# Mutational analysis of a minibinder against a VapC family toxin

The target was a VapC family ribonuclease toxin from an Actinomycetes toxin–antitoxin system.

Target sequence: MRALLDVKVLLALLDRDHVDHERARAWITGQIERGWASCAITQNGVVRVISQPRYPSPISVAHAIDLLSRATHTRYHELWSCTV

Starting minibinder: MTKEKFNKVYAIAKPEFDRLGISDEEAKAGIYQNYDDYSENGLSDEEFVEYDGKLEELQKKQANQ

Modelled complex:
Amino acid sequence: MRALLDVKVLLALLDRDHVDHERARAWITGQIERGWASCAITQNGVVRVISQPRYPSPISVAHAIDLLSRATHTRYHELWSCTV
Amino acid sequence: MTKEKFNKVYAIAKPEFDRLGISDEEAKAGIYQNYDDYSENGLSDEEFVEYDGKLEELQKKQANQ
């Protein structure tokens, strides 16, 4: 079954400096054949959070969008509709 | 967000979102939902429009894969 990721998990995957980065990466790698999903609200949330000045290792909005684009450009990712 | 600020941001956004094929309703919703967060991050109104538009465009590509 494909895993729908929330903001916290996606942050951990995109941010190499995240304390849980290696654990999140190991988890997704171990189940990658099931695939993963994200919704637009979660993607927007990740970009906003990782670029805030108070985020531990903040990056620019442009860089965050680029990381998100690369991560989602795979047959393993699907964009899902956000529920009402 | 004040009506005056909304009108200013919308005037910047309208031509760019029209070029990208973003509906008027989507554009207005994006401003109401996202502008204050990006403004707190130090983005100009023009940068907000560019990056919000890029996110919309990325998500349209994902939907078509």

All structures and effects were computed by comparing predicted interfaces, and none was measured.

## 1. Design 1

The binder first received p.Tyr51Ile + p.Gln62Met + p.Gln65Asn. Tyr51 had rested against target Val61, Ala62 and Ile65, Gln62 had hydrogen-bonded to target Gln43 and Thr72, and Gln65 had grazed target Thr72, His73 and Thr74. Against the starting sequence, this was predicted to give a poorer binder, which could not be placed reliably. Methionine's inability to replace the hydrogen bonds may have contributed. The starting sequence remained the running best.

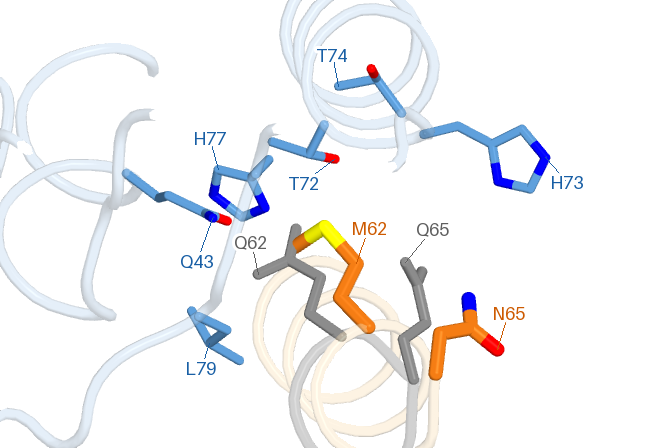
Close-up of p.Gln62Met + p.Gln65Asn near target Gln43, Thr72 and Leu79, with old side chains gray, new ones orange and target residues blue. Each close-up shows one of several predicted models, with close polar atoms joined by dashes; the text follows the consensus of the predictions, so the two can differ.

## 2. Design 2

The mutations p.Tyr38Phe + p.Tyr51Glu + p.Glu56Gln replaced Tyr38, which lay against target Arg48 and Val61, Tyr51, on target Val61, Ala62 and Ile65, and Glu56, which had no stable partner. Predicted affinity rose greatly, and this became the running best. Phe38 additionally reached target Val47, Glu51 gave up Ile65, and Gln56 stayed free. Binder Gln33 gained a hydrogen bond to target Asn44. Removing the hydroxyl at position 38 may have suited the nonpolar valines, but no mutation could be credited alone.

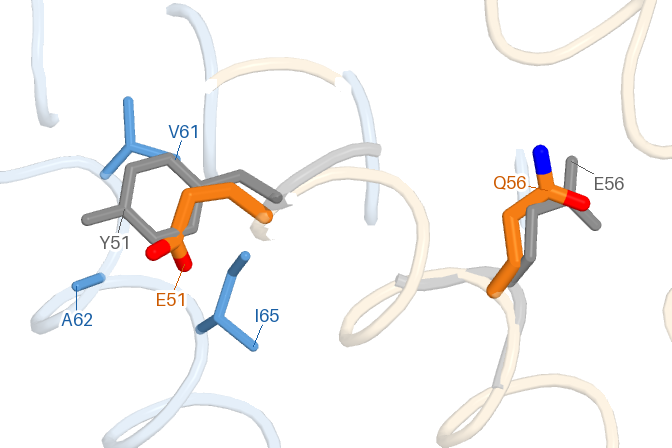
Close-up of p.Tyr51Glu + p.Glu56Gln with target Val61, Ala62 and Ile65.

## 3. Design 3

In p.Phe38Met + p.Glu40His + p.Glu51Thr, the outgoing Phe38 had covered target Val47, Arg48 and Val61, Glu40 had brushed target Gln52, and Glu51 had met target Val61 and Ala62. The set left a much weaker predicted binder of uncertain placement and was dropped. Losing the aromatic ring and losing the acidic groups were both plausible causes.

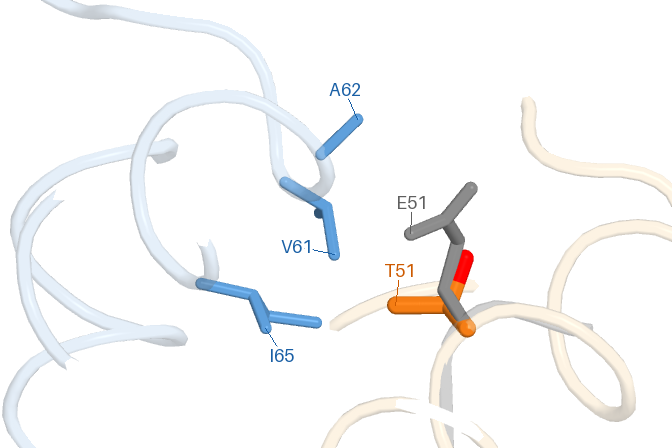
Close-up of p.Glu51Thr, laid onto the earlier pose, with target Val61, Ala62 and Ile65.

## 4. Design 4

The mutation p.Leu55Glu replaced a third-helix leucine nestled against target Asn44, Val47 and Ile65. The computed verdict was a large loss, with no dependable binding mode, and leucine was kept. Burying a carboxylate beside valine and isoleucine probably cost too much in lost hydration.

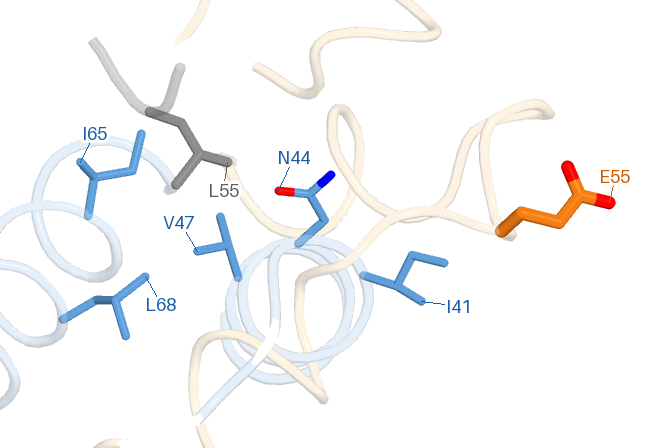
Close-up of p.Leu55Glu, laid onto the earlier pose, with target Asn44, Val47 and Ile65.

## 5. Design 5

With p.Asp37Glu, the second-helix residue that formed a salt bridge to target Arg48 was lengthened. The predicted effect on binding was a reduction, so aspartate stayed. Glu37 preserved the bridge and the packing, leaving the contacts uninformative, although a more flexible side chain may cost more to immobilize.

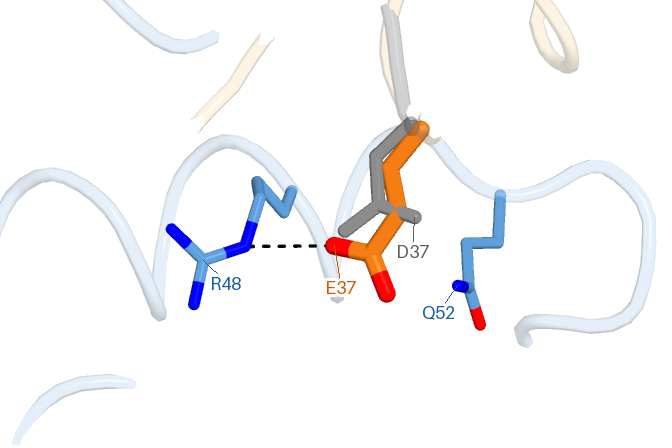
Close-up of p.Asp37Glu with target Arg48 and Gln52.

## 6. Design 6

Next came p.Asn34Thr + p.Asn41Arg + p.Glu51Leu. Asn34 and Asn41 had hydrogen-bonded to target Arg48 and Ser51, respectively, and Glu51 had touched target Val61 and Ala62. Against the running best, the model predicted a far poorer binder without a settled orientation, and the set was discarded. Among several possible causes, the new arginine may have been repelled by target Arg48.

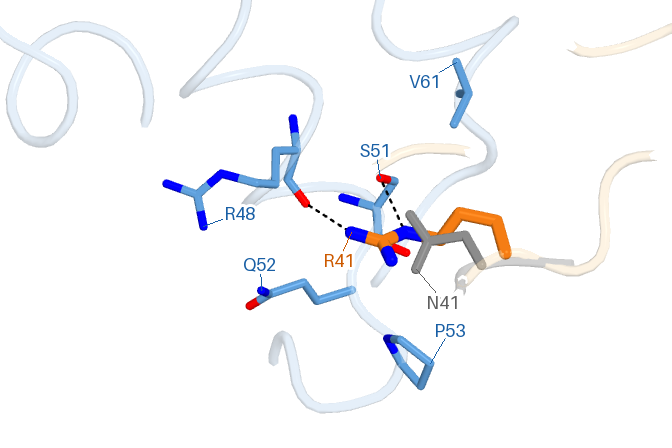
Close-up of p.Asn41Arg with target Arg48, Ser51 and Gln52.

## 7. Design 7

Through p.Gln33His, the binder's hydrogen-bonding partner for target Asn44 was exchanged. Modelled affinity fell, and glutamine was retained. His33 only skimmed target Arg48, suggesting that the rigid ring could not reproduce the reach of the amide.

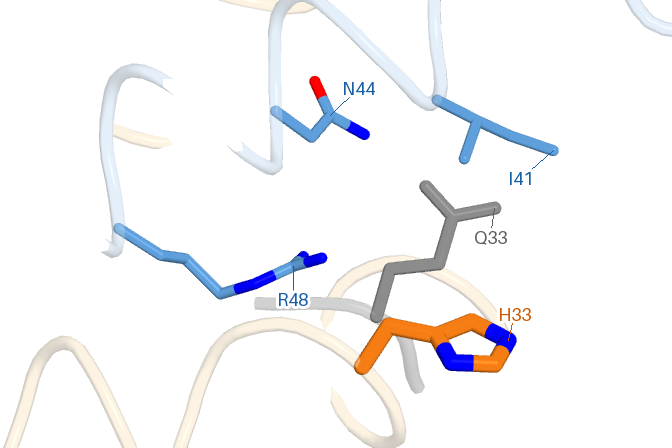
Close-up of p.Gln33His with target Asn44 and Arg48.

## 8. Design 8

The set p.Gln33Lys + p.Asn34Asp + p.Phe38Leu altered the hydrogen-bonding partners of target Asn44 and Arg48, along with the ring over target Val47, Arg48 and Val61. It left a much weaker predicted binder with no trustworthy placement and was not kept. Disturbing polar and nonpolar contacts together may have unseated the second helix.

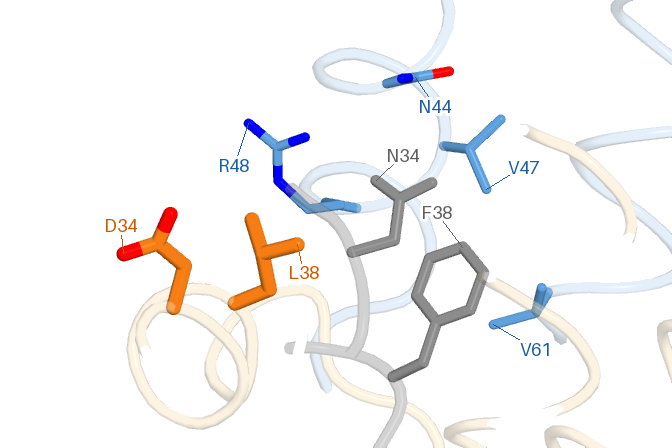
Close-up of p.Phe38Leu + p.Asn34Asp, laid onto the earlier pose, with target Asn44, Val47, Arg48 and Val61.

## 9. Design 9

The mutation p.Gln62His replaced a glutamine that hydrogen-bonded to target Gln43 and Thr72 and leaned on target Leu79. The computed verdict was a large loss, the complex became uncertain, and glutamine stayed. The amide's length and bonding geometry probably mattered more than polarity alone.

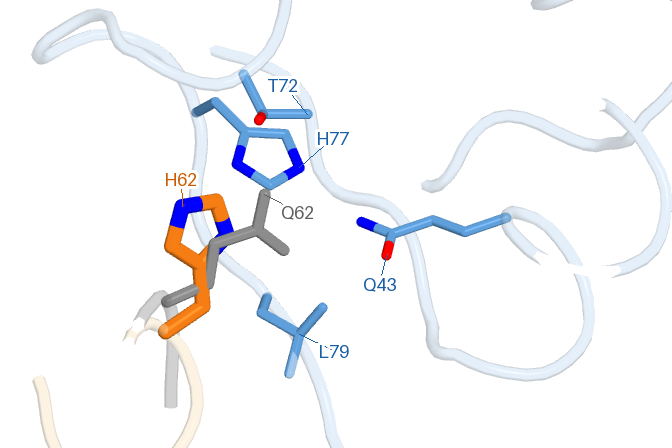
Close-up of p.Gln62His with target Gln43, Thr72 and Leu79.

## 10. Design 10

In p.Leu58Glu + p.Gln62Glu + p.Ala63Glu, Leu58 had lain against target Leu68 and Ser69, Gln62 had bonded to target Gln43 and Thr72, and Ala63 had grazed target Leu79. The predicted effect was a large reduction in binding, with no reliable arrangement, and the set was rejected. Clustered negative charges probably suited this partly nonpolar surface poorly.

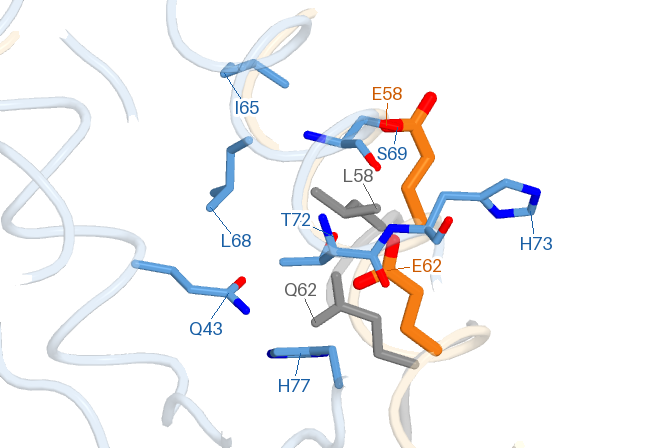
Close-up of p.Leu58Glu + p.Gln62Glu, laid onto the earlier pose, with target Gln43, Leu68, Ser69 and Thr72.

## 11. Design 11

The mutations p.Asn34Asp + p.Asp37Ala + p.Ala63Leu changed residues that had hydrogen-bonded to target Arg48, formed a salt bridge with it, and brushed target Leu79, respectively. Against the running best, they were predicted to give a far poorer, ambiguously placed binder and were abandoned. An aspartate one turn away apparently could not substitute for Asp37, although the effects were not separable.

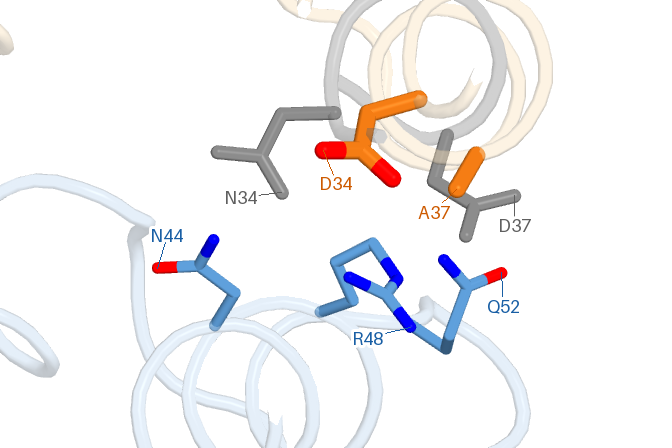
Close-up of p.Asn34Asp + p.Asp37Ala, laid onto the earlier pose, with target Asn44 and Arg48.

## 12. Design 12

The binder was modified through p.Phe38Tyr + p.Glu51Asp + p.Gln59Tyr. Phe38 and Glu51 had both touched target Val61, while Gln59 had rested on target Ala40 and hydrogen-bonded to target Gln43 and Asn44. Predicted affinity fell steeply, no clear binding mode emerged, and the running best stood. A bulky ring at position 59 may not have fitted the amide's polar site.

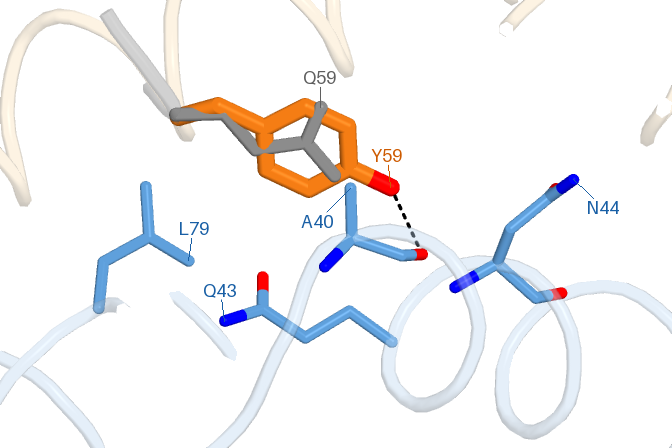
Close-up of p.Gln59Tyr with target Ala40, Gln43 and Asn44.

## 13. Design 13

The mutation p.Glu50Lys reversed the charge of a third-helix residue with no lasting target contact. It left a stronger predicted binder, which became the running best. Lys50 also stayed clear of the target, but binder Asn41 gained a hydrogen bond to the backbone of target Arg48. The benefit was presumably indirect, perhaps from easing repulsion within an acidic stretch of the binder.

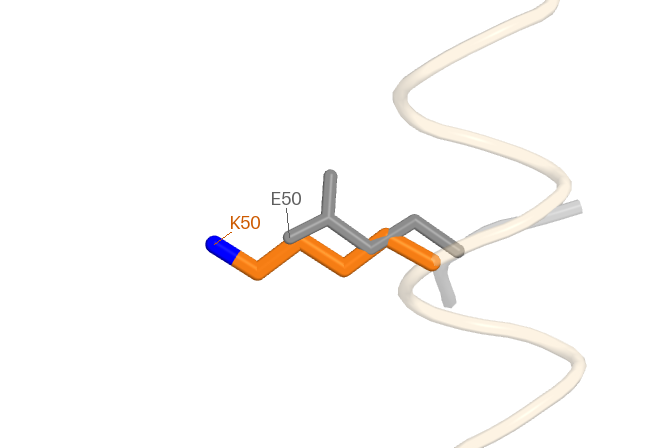
Close-up of p.Glu50Lys, with no target residue near enough to draw.

## 14. Design 14

With p.Leu55Ile, the leucine against target Asn44, Val47 and Ile65 gave way to its isomer. The computed verdict was a large loss, with placement in doubt, and leucine remained. Since glutamate had also fared badly, the site seemed to require shape as well as hydrophobicity, and isoleucine branches closer to the backbone.

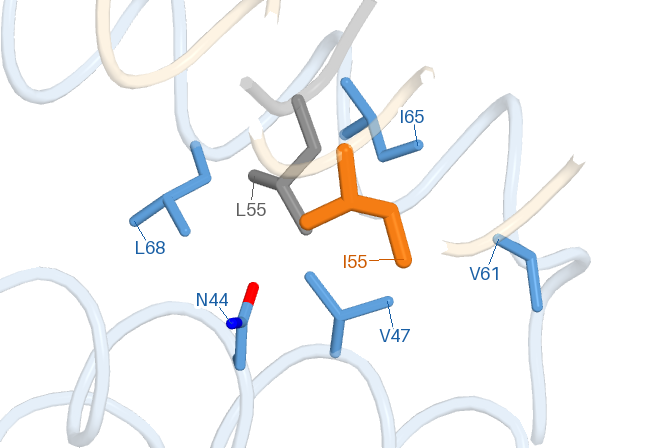
Close-up of p.Leu55Ile with target Asn44, Val47 and Ile65.

## 15. Design 15

The mutation p.Asp52Gln neutralized a third-helix residue that had no persistent target partner. The predicted effect on binding was an improvement, making this the running best. The binder's new Gln52 remained free, while its Asn34 lost the hydrogen bond to target Arg48, Glu51 left target Val61, and Leu55 left target Asn44. These contacts did not explain the gain, but glutamine's greater helix propensity might.

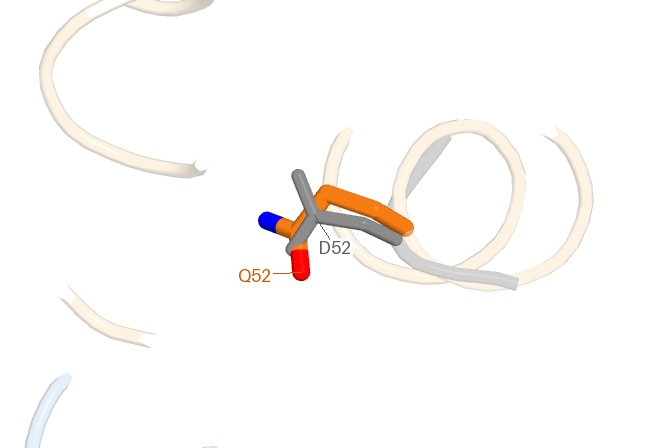
Close-up of p.Asp52Gln, with no target residue near enough to draw.

## 16. Design 16

In p.Glu51Met, the outgoing glutamate had touched only target Ala62. Against the running best, a far poorer binder was predicted, and glutamate was kept. Met51 reached target Val61, Ala62 and Ile65, as the original tyrosine had, while binder Asn34 lost contact with target Asn44. Broader nonpolar coverage thus did not help, and the contacts left the preference for glutamate unexplained.

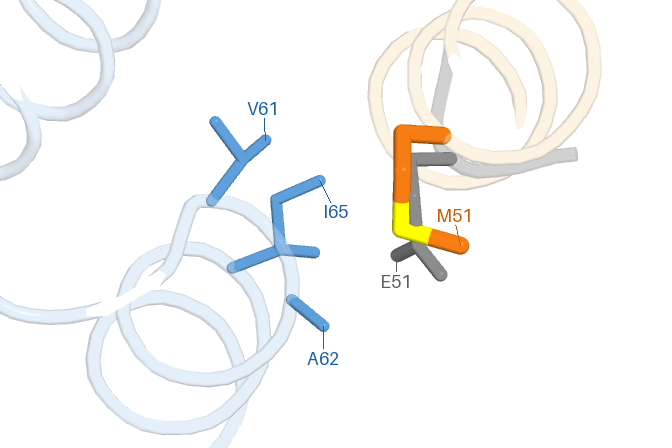
Close-up of p.Glu51Met with target Val61, Ala62 and Ile65.

## 17. Design 17

Through p.Glu40Pro, a second-helix residue that just grazed target Pro53 was replaced. Modelled affinity fell sharply, and the mutation was dropped. Pro40 had no stable contact, binder Gln33 lost its bond to target Asn44, and binder Asn41 lost target Gln52 and the Arg48 backbone. Proline may have distorted the helix, although it also removed a charge.

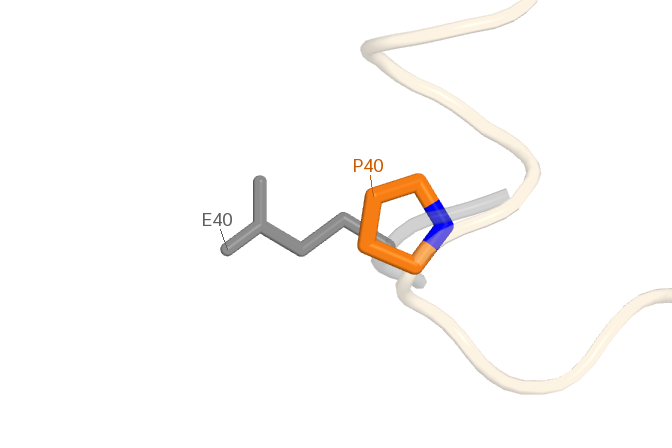
Close-up of p.Glu40Pro, with no target residue near enough to draw.

## 18. Design 18

The mutation p.Glu40Gln exchanged the same glutamate, at the edge of target Pro53, for its amide. It left a much weaker predicted binder and was not retained. Gln40 made no steady contact. Binder Asn34 regained target Arg48, but binder Asn41 again lost target Gln52 and shifted its backbone bond from target Arg48 to Ser51. Together with the proline result, this suggested that the negative charge itself mattered.

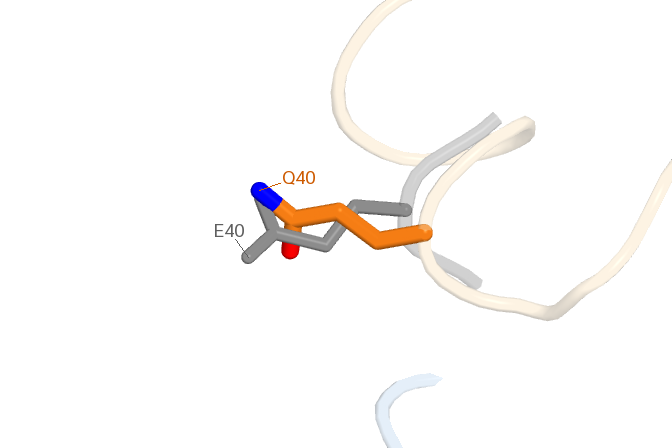
Close-up of p.Glu40Gln, with no target residue near enough to draw.

## 19. Design 19

With p.Asn34Ser, the residue lying against target Asn44 was shortened. The computed verdict was a large loss, and asparagine stayed. Ser34 was probably too short to hold the target, and renewed contacts of binder Glu51 with target Val61 and binder Leu55 with target Asn44 did not compensate.

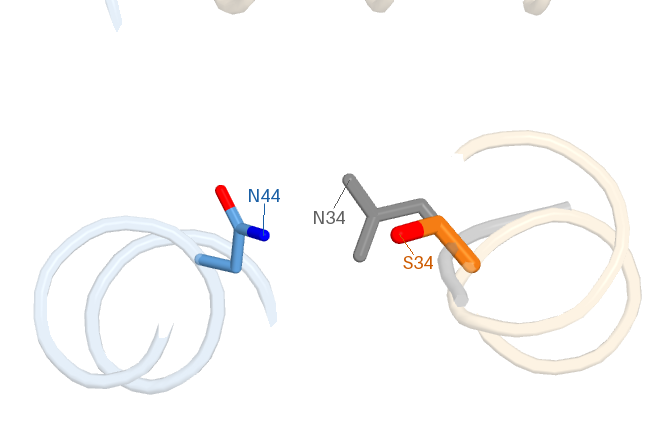
Close-up of p.Asn34Ser with target Asn44.

## What the target favored

Design 15 was the best overall, carrying p.Tyr38Phe + p.Glu50Lys + p.Tyr51Glu + p.Asp52Gln + p.Glu56Gln. Its interface was modelled with confidence, and it was predicted to bind far better than the starting sequence.

Final minibinder: MTKEKFNKVYAIAKPEFDRLGISDEEAKAGIYQNYDDFSENGLSDEEFVKEQGKLQELQKKQANQ

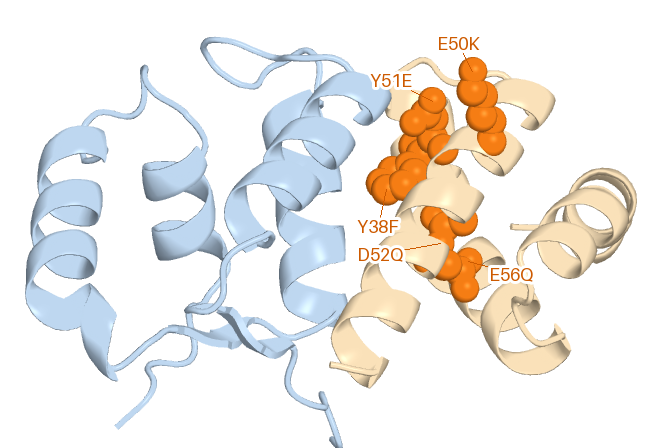
The final complex, with the target pale blue, the binder pale orange and side chains differing from the start as orange spheres.

The predictions favored a nonpolar center on the binder: Phe38 over target Val47, Arg48 and Val61, Leu43 on target Val61, Leu55 on target Ile65, and Leu58 on target Leu68 and Ser69. Around it, they favored polar side chains of particular lengths. Binder Gln33 and Asn34 met target Asn44, Asp37 paired with target Arg48, and Asn41 bonded to target Ser51 and the Arg48 backbone. Binder Gln59 bonded to target Gln43 and Asn44, and Gln62 to target Gln43 and Thr72. The individual needs of positions 38, 41, 43, 58 and 59 were not isolated.

The predictions also favored glutamate at binder positions 40 and 51, despite sparse contacts, and lysine at 50 and glutamine at 52, away from the target. They argued against charge or early branching at 55, histidine at 33 or 62, shortening at 34, lengthening at 37, and nonpolar bulk at 51 added merely to cover more surface.